# Nanobody design against a DUF4351 domain-containing protein

The target is a DUF4351 domain-containing protein from Nostocales.

Target sequence: MKESVIYQDIVQKEAFKLISRLIKRRFGDIDESLVEQIRNLSAEQLEKLGEELLDFSEIADLVAWVEQQKEEK

Starting nanobody sequence: QVQLVESGGALVQPGGSLRLSCAASGFTGRILADSWYRQAPGKEREWVAAINSDGSITSYEDSVKGRFTISRDDARNTVYLQMNSLKPEDTAVYYCARLERVRGRNVTYWGQGTQVTVSS

Here is the predicted structure of the unmutated complex.
């Protein structure tokens, strides 16, 4: 199986599923606008989010963290 | 000198509406999130709502969903909180907060607060 766009998509989808479960356990259901931006993160970014999620105090910290992942204009 | 200044707090009857403003000045960092918090007498400060730098993400505490709307006007460097269907339990000092990325660090700035009182 090639290390291709298909493999990277599978890994990202599984990471998103795991992160979604962790967020739900920590914060409950979150606003759809935030879910959609988390869904667009790479697998590497999702893994890093999982490592930092326990350090967040509120959903606002998650909003800020997701914003920080965007490229500067 | 960075500064956040809230305004718009008032005494209002239950069911009424208010719009709070948070005017920002002196900021040179990258905005990660702007938020509203509130603190009622004898209680801990609680988060109310947040918005990211371009407004594509908004998020609300459960008790204010459907009643409060956070927004921003970048031309005026101002963040708003539209509060509708106000209840006595919304009585609090409301604070705006800005989380920025400054020289490789995340820094939170706070305003001084504006009083909202919901009472008949």
């Amino acid at each position: 199986m090639k290390e291709s766009v298909i493999y990277q998509d599978i890994v990202q989808k599984e990471a998103f599923k795991l992160i979604s479960r962790l967020i739900k356990r920590r914060f409950g259901d979150i606003d759809e606008s935030l879910v959609e931006q988390i869904r667009n993160l790479s697998a590497e970014q999702l893994e890093k989010l999982g490592e930092e999620l326990l350090d967040f105090s509120e959903i606002a910290d998650l909003v800020a963290w997701v914003e920080q992942q965007k490229e500067e204009k | 000198q960075v500064q956040l200044v809230e305004s718009g707090g008032a005494l209002v009857q239950p069911g009424g509406s208010l719009r709070l403003s948070c005017a920002a000045s002196g900021f040179t960092g990258r905005i990660l999130a702007d938020s509203w918090y509130r603190q009622a007498p004898g209680k801990e400060r609680e988060w109310v709502a947040a918005i990211n730098s371009d407004g594509s993400i908004t998020s609300y505490e459960d008790s204010v969903k459907g009643r409060f709307t956070i927004s921003r006007d970048d031309a005026r460097n101002t963040v708003y909180l539209q509060m509708n269907s106000l209840k006595p339990e919304d009585t609090a000092v409301y604070y705006c907060a800005r989380l920025e990325r400054v020289r490789g660090r995340n820094v939170t700035y706070w305003g001084q607060g504006t009083q909202v009182t919901v009472s008949s």

Every structure and outcome here is a computed prediction, and none comes from a measurement.

## CDR2 and the neighbouring loops

The first step makes the substitution S59->I in CDR2 (residues are numbered sequentially along each chain). Binder S59 lies against target D31 and hydrogen bonds to it. The substitution is predicted to be deleterious relative to the parent, meaning the best design so far, and is dropped. The isoleucine touches target I30, D31, L34 and I59, but the hydrogen bond is gone, and binder W47 loses contact with target E58 and A60. The added nonpolar surface apparently does not repay these losses.

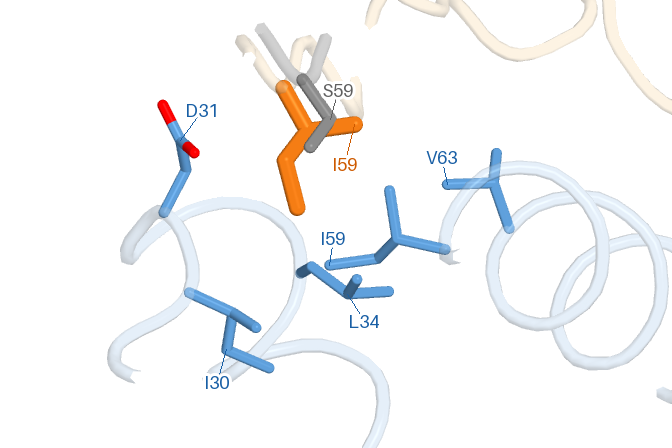
S59->I beside target I30, D31, L34 and I59, with the old side chain in gray, the new one in orange and target residues in blue. Each close-up shows one of several predicted models, with close polar atoms joined by dashes; the text follows the consensus of the predictions, so the two can differ.

I57->L changes a CDR2 residue that rests on the target's helical residues L34, Q37 and V63. The predicted effect is strongly deleterious, and the variant has no reliable placement on the target. Leucine is as large as isoleucine but branches farther from the backbone, so this patch probably selects for shape as well as hydrophobicity.

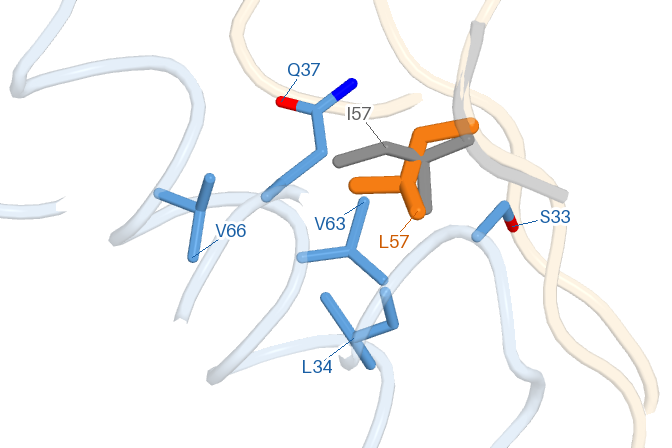
I57->L among target S33, L34, Q37, V63 and V66.

In CDR1, I31->V trims a side chain that only grazes target E67. This is predicted to be neutral, and the parent stays. Valine makes the same marginal contact, which suggests that the missing methyl group does little at the interface.

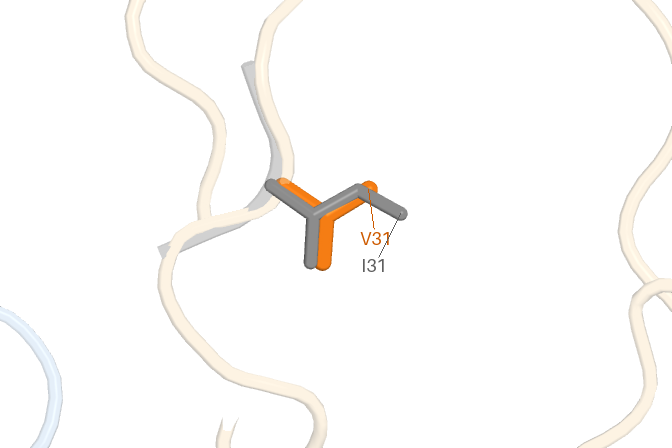
I31->V, with no target residue near enough to draw.

The next step spans all three loops with I31->L + S53->K + N106->R. Binder I31 brushes target E67, binder S53 hydrogen bonds to that glutamate, and binder N106 hydrogen bonds to target Q68. The combination is predicted to be beneficial and becomes the parent.

Binder L31 remains marginal, K53 lies against target E67 in place of the hydrogen bond, and R106 forms a salt bridge with target E52. Nearby, binder I57 reaches target V66, and binder D54 pairs with target K70 while coming close to the like charge of E67. The new salt bridges are a plausible source of the gain, but no single substitution can be given the credit.

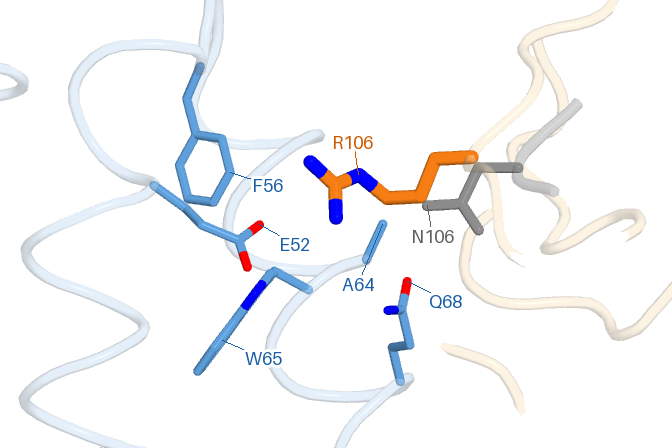
N106->R with target E52, F56, A64, W65 and Q68.

## The loops along target A64, E67 and Q68

R101->K exchanges one basic residue for another in CDR3, where the arginine lies against target Q68. It is predicted to be strongly deleterious. Lysine still touches Q68, so the contacts do not explain the size of the loss. Keeping the charge is evidently not enough.

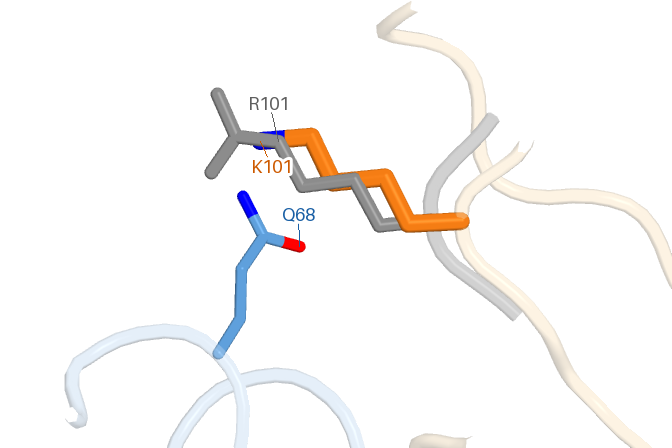
R101->K next to target Q68.

R101->L puts a nonpolar residue in place of the same arginine beside target Q68. The prediction is a beneficial effect, and the substitution is carried forward. Leucine also rests on Q68, so this contact needs no positive charge. One reading that fits all three residues is that the site prefers a nonpolar surface and tolerates arginine's spread-out charge better than lysine's compact one.

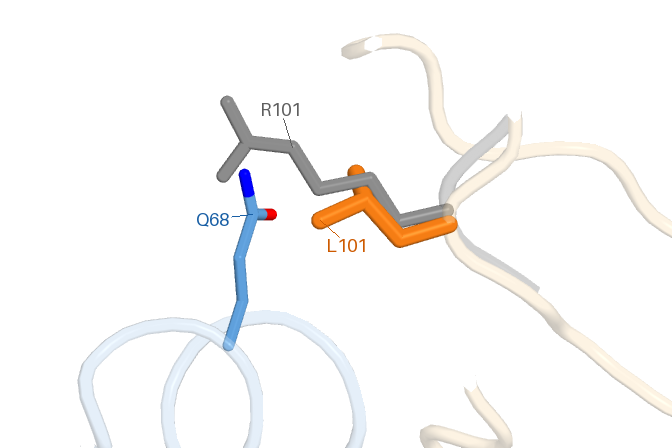
R101->L next to target Q68.

L32->T + K53->H + S56->T alters CDR1 and CDR2 together. Binder L32 covers target A64, E67 and Q68, binder K53 leans on E67, and binder S56 hydrogen bonds to target Q37. Together the substitutions are predicted to be strongly deleterious, and no dependable complex emerges. Losing the leucine's cover over the helix may matter, although its effect cannot be separated from the other two.

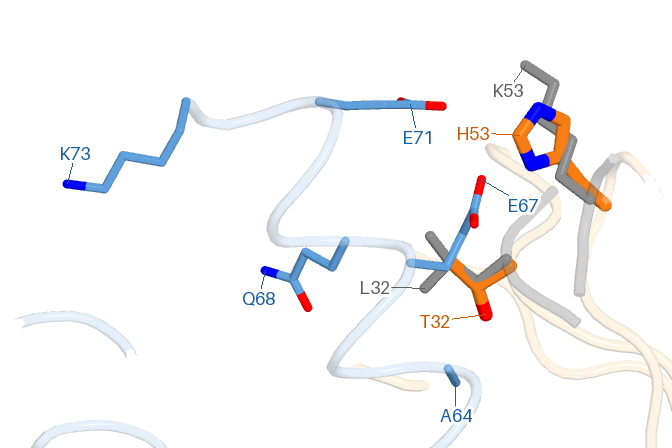
L32->T and K53->H with target A64, E67, Q68, E71 and K73.

In K53->L + S56->N + R106->K, the outgoing lysine touches target E67, the serine bonds to target Q37, and the arginine both pairs with target E52 and, in this parent, hydrogen bonds to target Q68. This step is predicted to be deleterious. Binder L53 keeps the E67 contact, but N56 only skims target S33, Q37 and K70, and binder K106 holds Q68 without the salt bridge. Binder S59 also sits less closely on target D31. The lost polar interactions are the likeliest cost.

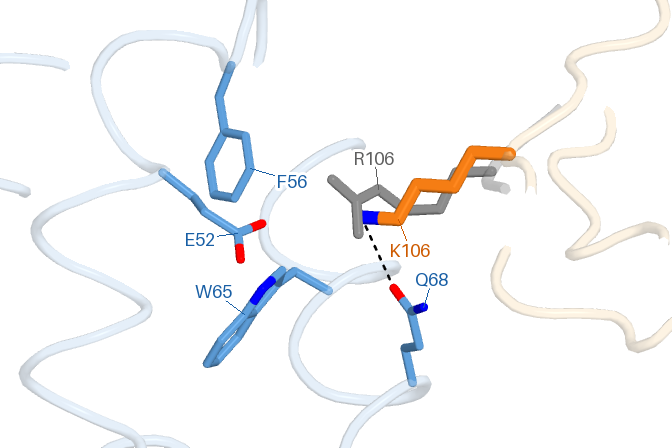
R106->K with target E52, F56, W65 and Q68.

A33->R places a long, charged side chain in CDR1, where the binder's alanine meets target A64. The result is predicted to be strongly deleterious, with the nanobody finding no well-defined position. Two alanines in contact imply a close approach of the backbones, which probably leaves no room for arginine.

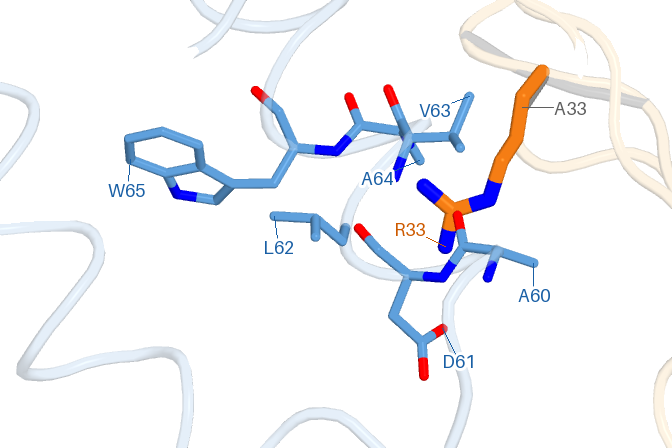
A33->R, overlaid on the parent's pose, with target residues A60 to W65.

## Around target A60, V63 and A64

I51->L changes a CDR2 residue in only glancing contact with target V63. The effect is predicted to be neutral, so the parent is retained. Leucine is just as peripheral, and binder W47 loses its contact with target A60 at no evident cost. The same swap matters far more at binder position 57, presumably because that side chain sits directly on the target.

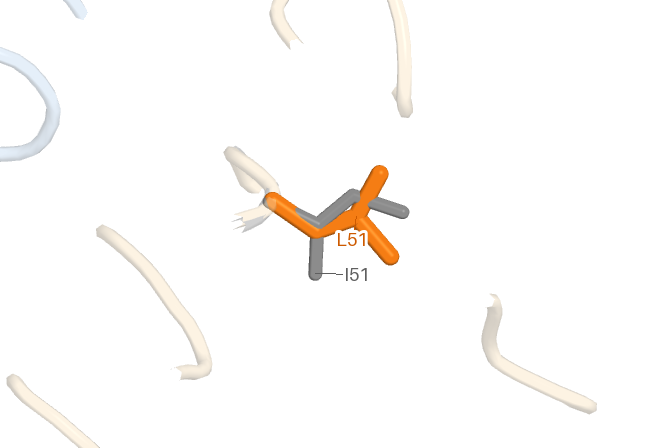
I51->L, with no target residue within drawing distance.

S35->T adds a methyl group to a CDR1 residue that scarcely reaches target A60. The prediction is neutral, and the substitution is not kept. Threonine makes the same faint contact, so the extra bulk seems neither to fill a useful gap nor to clash.

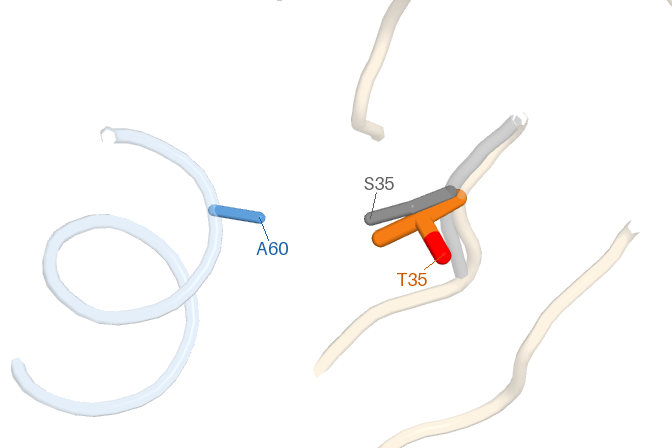
S35->T near target A60.

G29->D + L31->V + L99->T follows. Binder G29 has no lasting target contact, L31 grazes target E67, and binder L99 in CDR3 rests on target A64. The set is predicted to be neutral and leaves the parent unchanged. Binder D29 and V31 stay peripheral, while T99 still touches A64. Binder R106 gains contact with target A64 and W65, and binder R30 loses a hydrogen bond to the backbone of target Q68. These shifts may cancel, or each may be small.

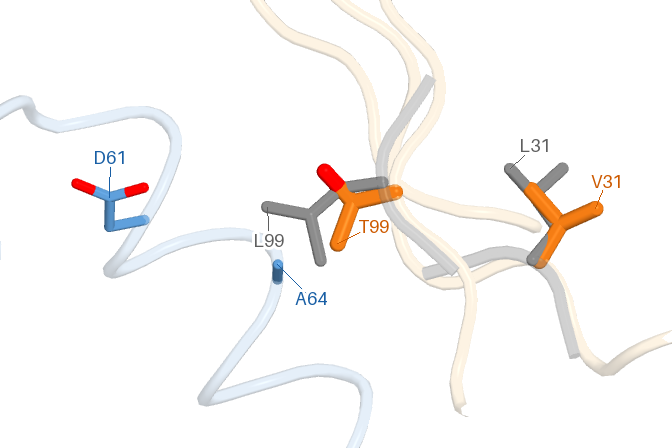
L99->T and L31->V with target D61 and A64.

## Charged positions and the loop contacts beside them

D54->Y replaces the CDR2 aspartate that forms a salt bridge with target K70 while sitting near the negative charge of target E67. It is predicted to be strongly deleterious, and the complex can no longer be modelled with confidence. Any relief from repulsion seems to be outweighed by the lost salt bridge, the bulk of the ring or a change in the loop's shape.

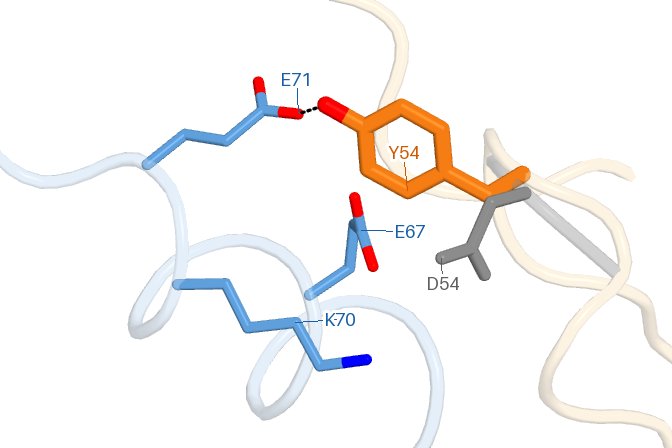
D54->Y with target E67, K70 and E71.

R106->H acts on the CDR3 arginine that links target E52 and Q68. A deleterious effect is predicted. Histidine keeps the hydrogen bond to Q68 but, being shorter and mostly uncharged, makes no salt bridge with E52. The earlier lysine variant also lacks that bridge, which suggests that arginine's reach and geometry matter along with its charge.

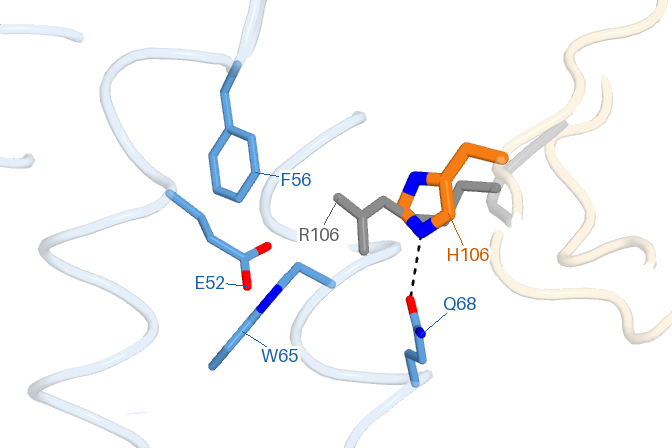
R106->H with target E52, F56, W65 and Q68.

L31->I + S56->P + I57->L combines a residue at the fringe of target E67, the serine bonded to target Q37, and the isoleucine seated on target L34, Q37 and V63. The step is predicted to be strongly deleterious. Binder I31 and P56 make no consistent contact, and L57 shifts onto target S33, L34 and V63.

Binder T58 loses its backbone hydrogen bond to target S33, and binder S59 loosens from target D31. Binder D54 gives up target K70 for contact and a backbone hydrogen bond with E67, while binder K65 gains a salt bridge to target D31. CDR2 appears to be reseated. Proline may contribute, but I57->L is already costly alone in the starting design.

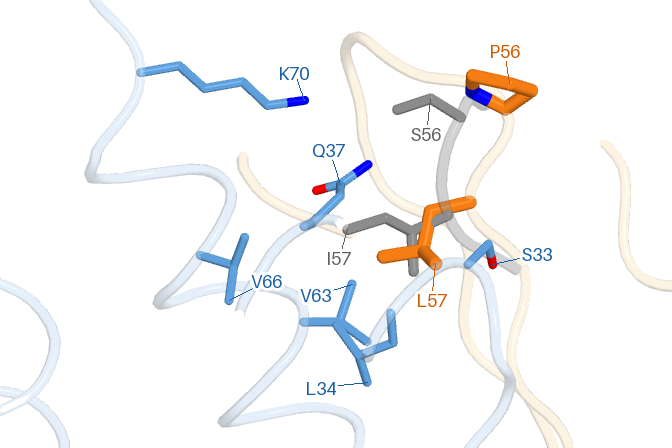
I57->L and S56->P with target S33, L34, Q37, V63, V66 and K70.

R103->G removes a CDR3 side chain that has no persistent partner on the target. This is predicted to be neutral and is not adopted. Glycine has no partner either, so the position probably faces solvent, where its charge adds little.

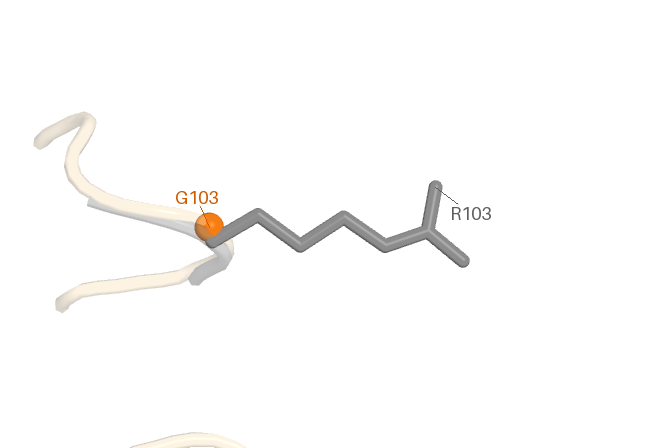
R103->G, with no target residue close enough to show.

L99->R introduces a charge where the CDR3 leucine touches target A64. The substitution is predicted to be beneficial and joins the parent. Arginine lies along target A60 and A64 and forms salt bridges with target E58 and D61, while binder Y37 gains a hydrogen bond to E58. Its aliphatic stem likely preserves the contact that leucine or threonine can supply, and its charged tip reaches acids that neither can pair with.

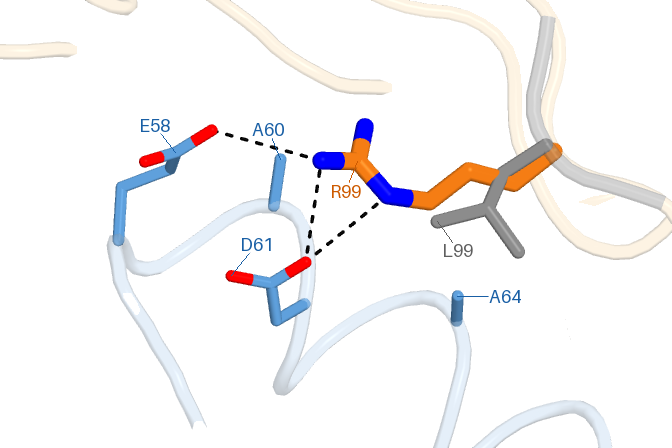
L99->R with target E58, A60, D61 and A64.

L32->R makes the same exchange in CDR1, at the leucine covering target A64, E67 and Q68. Here it is predicted to be deleterious. Arginine touches A64 and Q68 and hydrogen bonds to Q68, but leaves E67. Binder R30 also loses its contact with target Q68 and its hydrogen bonds to the backbone of E67 and Q68. The new bond probably comes at the price of displacing a well-placed neighbour.

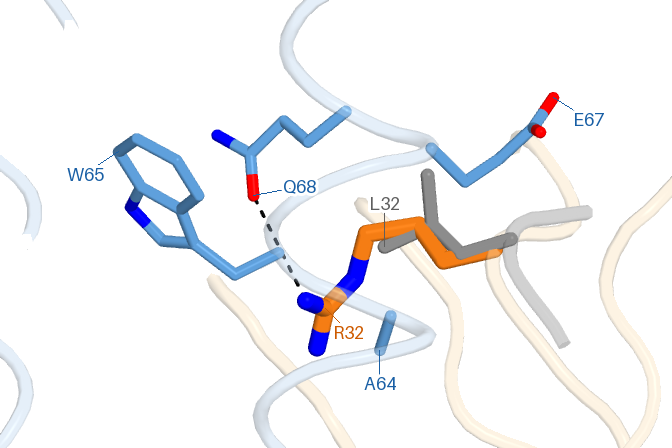
L32->R with target A64, W65, E67 and Q68.

N52->K + S56->H + I57->F enlarges three CDR2 residues. Binder N52 touches and hydrogen bonds to target E67, binder S56 bonds to target Q37, and binder I57 sits on target L34, Q37 and V63. The predicted outcome is strongly deleterious, with no trustworthy arrangement of the complex. Crowding and lost hydrogen bonds are both plausible, and the step does not tell them apart.

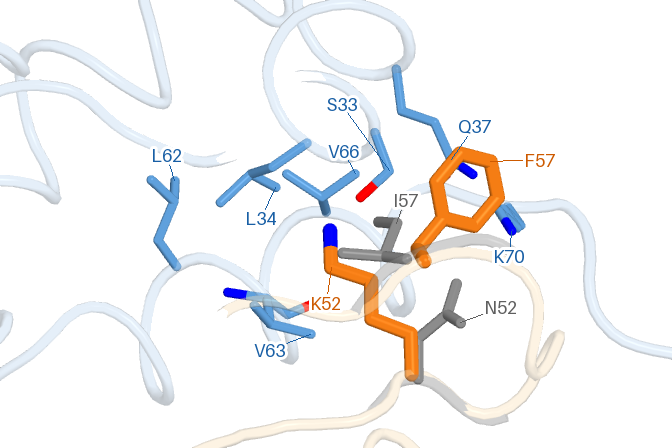
I57->F and N52->K, overlaid on the parent's pose, with target residues including L34, Q37, V63, V66 and K70.

## The whole interface

The best design carries I31->L + S53->K + L99->R + R101->L + N106->R. Taken together, these substitutions are predicted to be strongly beneficial relative to the start, and the interface is modelled with confidence.

Final nanobody sequence: QVQLVESGGALVQPGGSLRLSCAASGFTGRLLADSWYRQAPGKEREWVAAINKDGSITSYEDSVKGRFTISRDDARNTVYLQMNSLKPEDTAVYYCARRELVRGRRVTYWGQGTQVTVSS

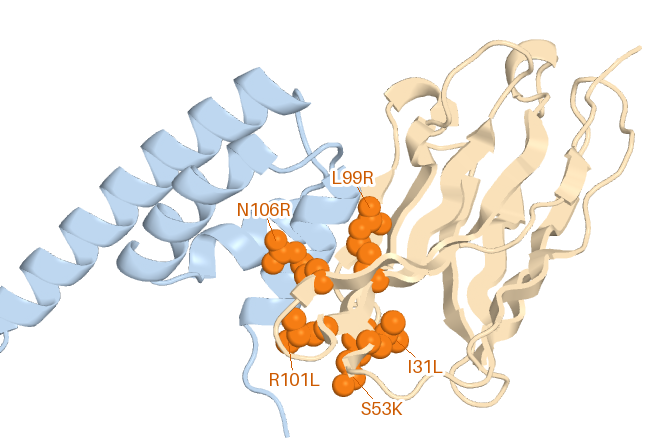
The final complex, with the target in pale blue, the binder in pale orange and side chains that differ from the start as orange spheres.

The predictions favor a binder that fits closely along the target helix from A60 to Q68 and reaches the acids around it. In CDR3, that means arginine at position 99 for target E58 and D61, arginine at 106 for target E52 and Q68, and leucine at 101 against target Q68. In CDR1, they favor a small A33 opposite target A64 and a nonpolar L32 that leaves binder R30 free to bond to the target backbone.

In CDR2, the preferred residues are isoleucine at 57 on target L34, Q37 and V63, aspartate at 54 for target K70, and serine at 59 for target D31. The small polar residues N52 and S56 of the binder also appear worth keeping, though they are changed only in combinations. Framework Y37, W47 and Y60 add contacts whose importance is untested. Binder positions 29, 31, 35, 51 and 103 appear tolerant, with no gain traceable to any of them.

The predictions disfavor large side chains at binder positions 33 and 54, arginine at 32, and giving up the hydrogen bond at 59 for nonpolar contact. They also argue against several conservative-looking choices: leucine at 57, lysine at 101 and histidine at 106. Although this face of the target is acidic, added positive charge seems to help where the side chain has both room and an acid within reach.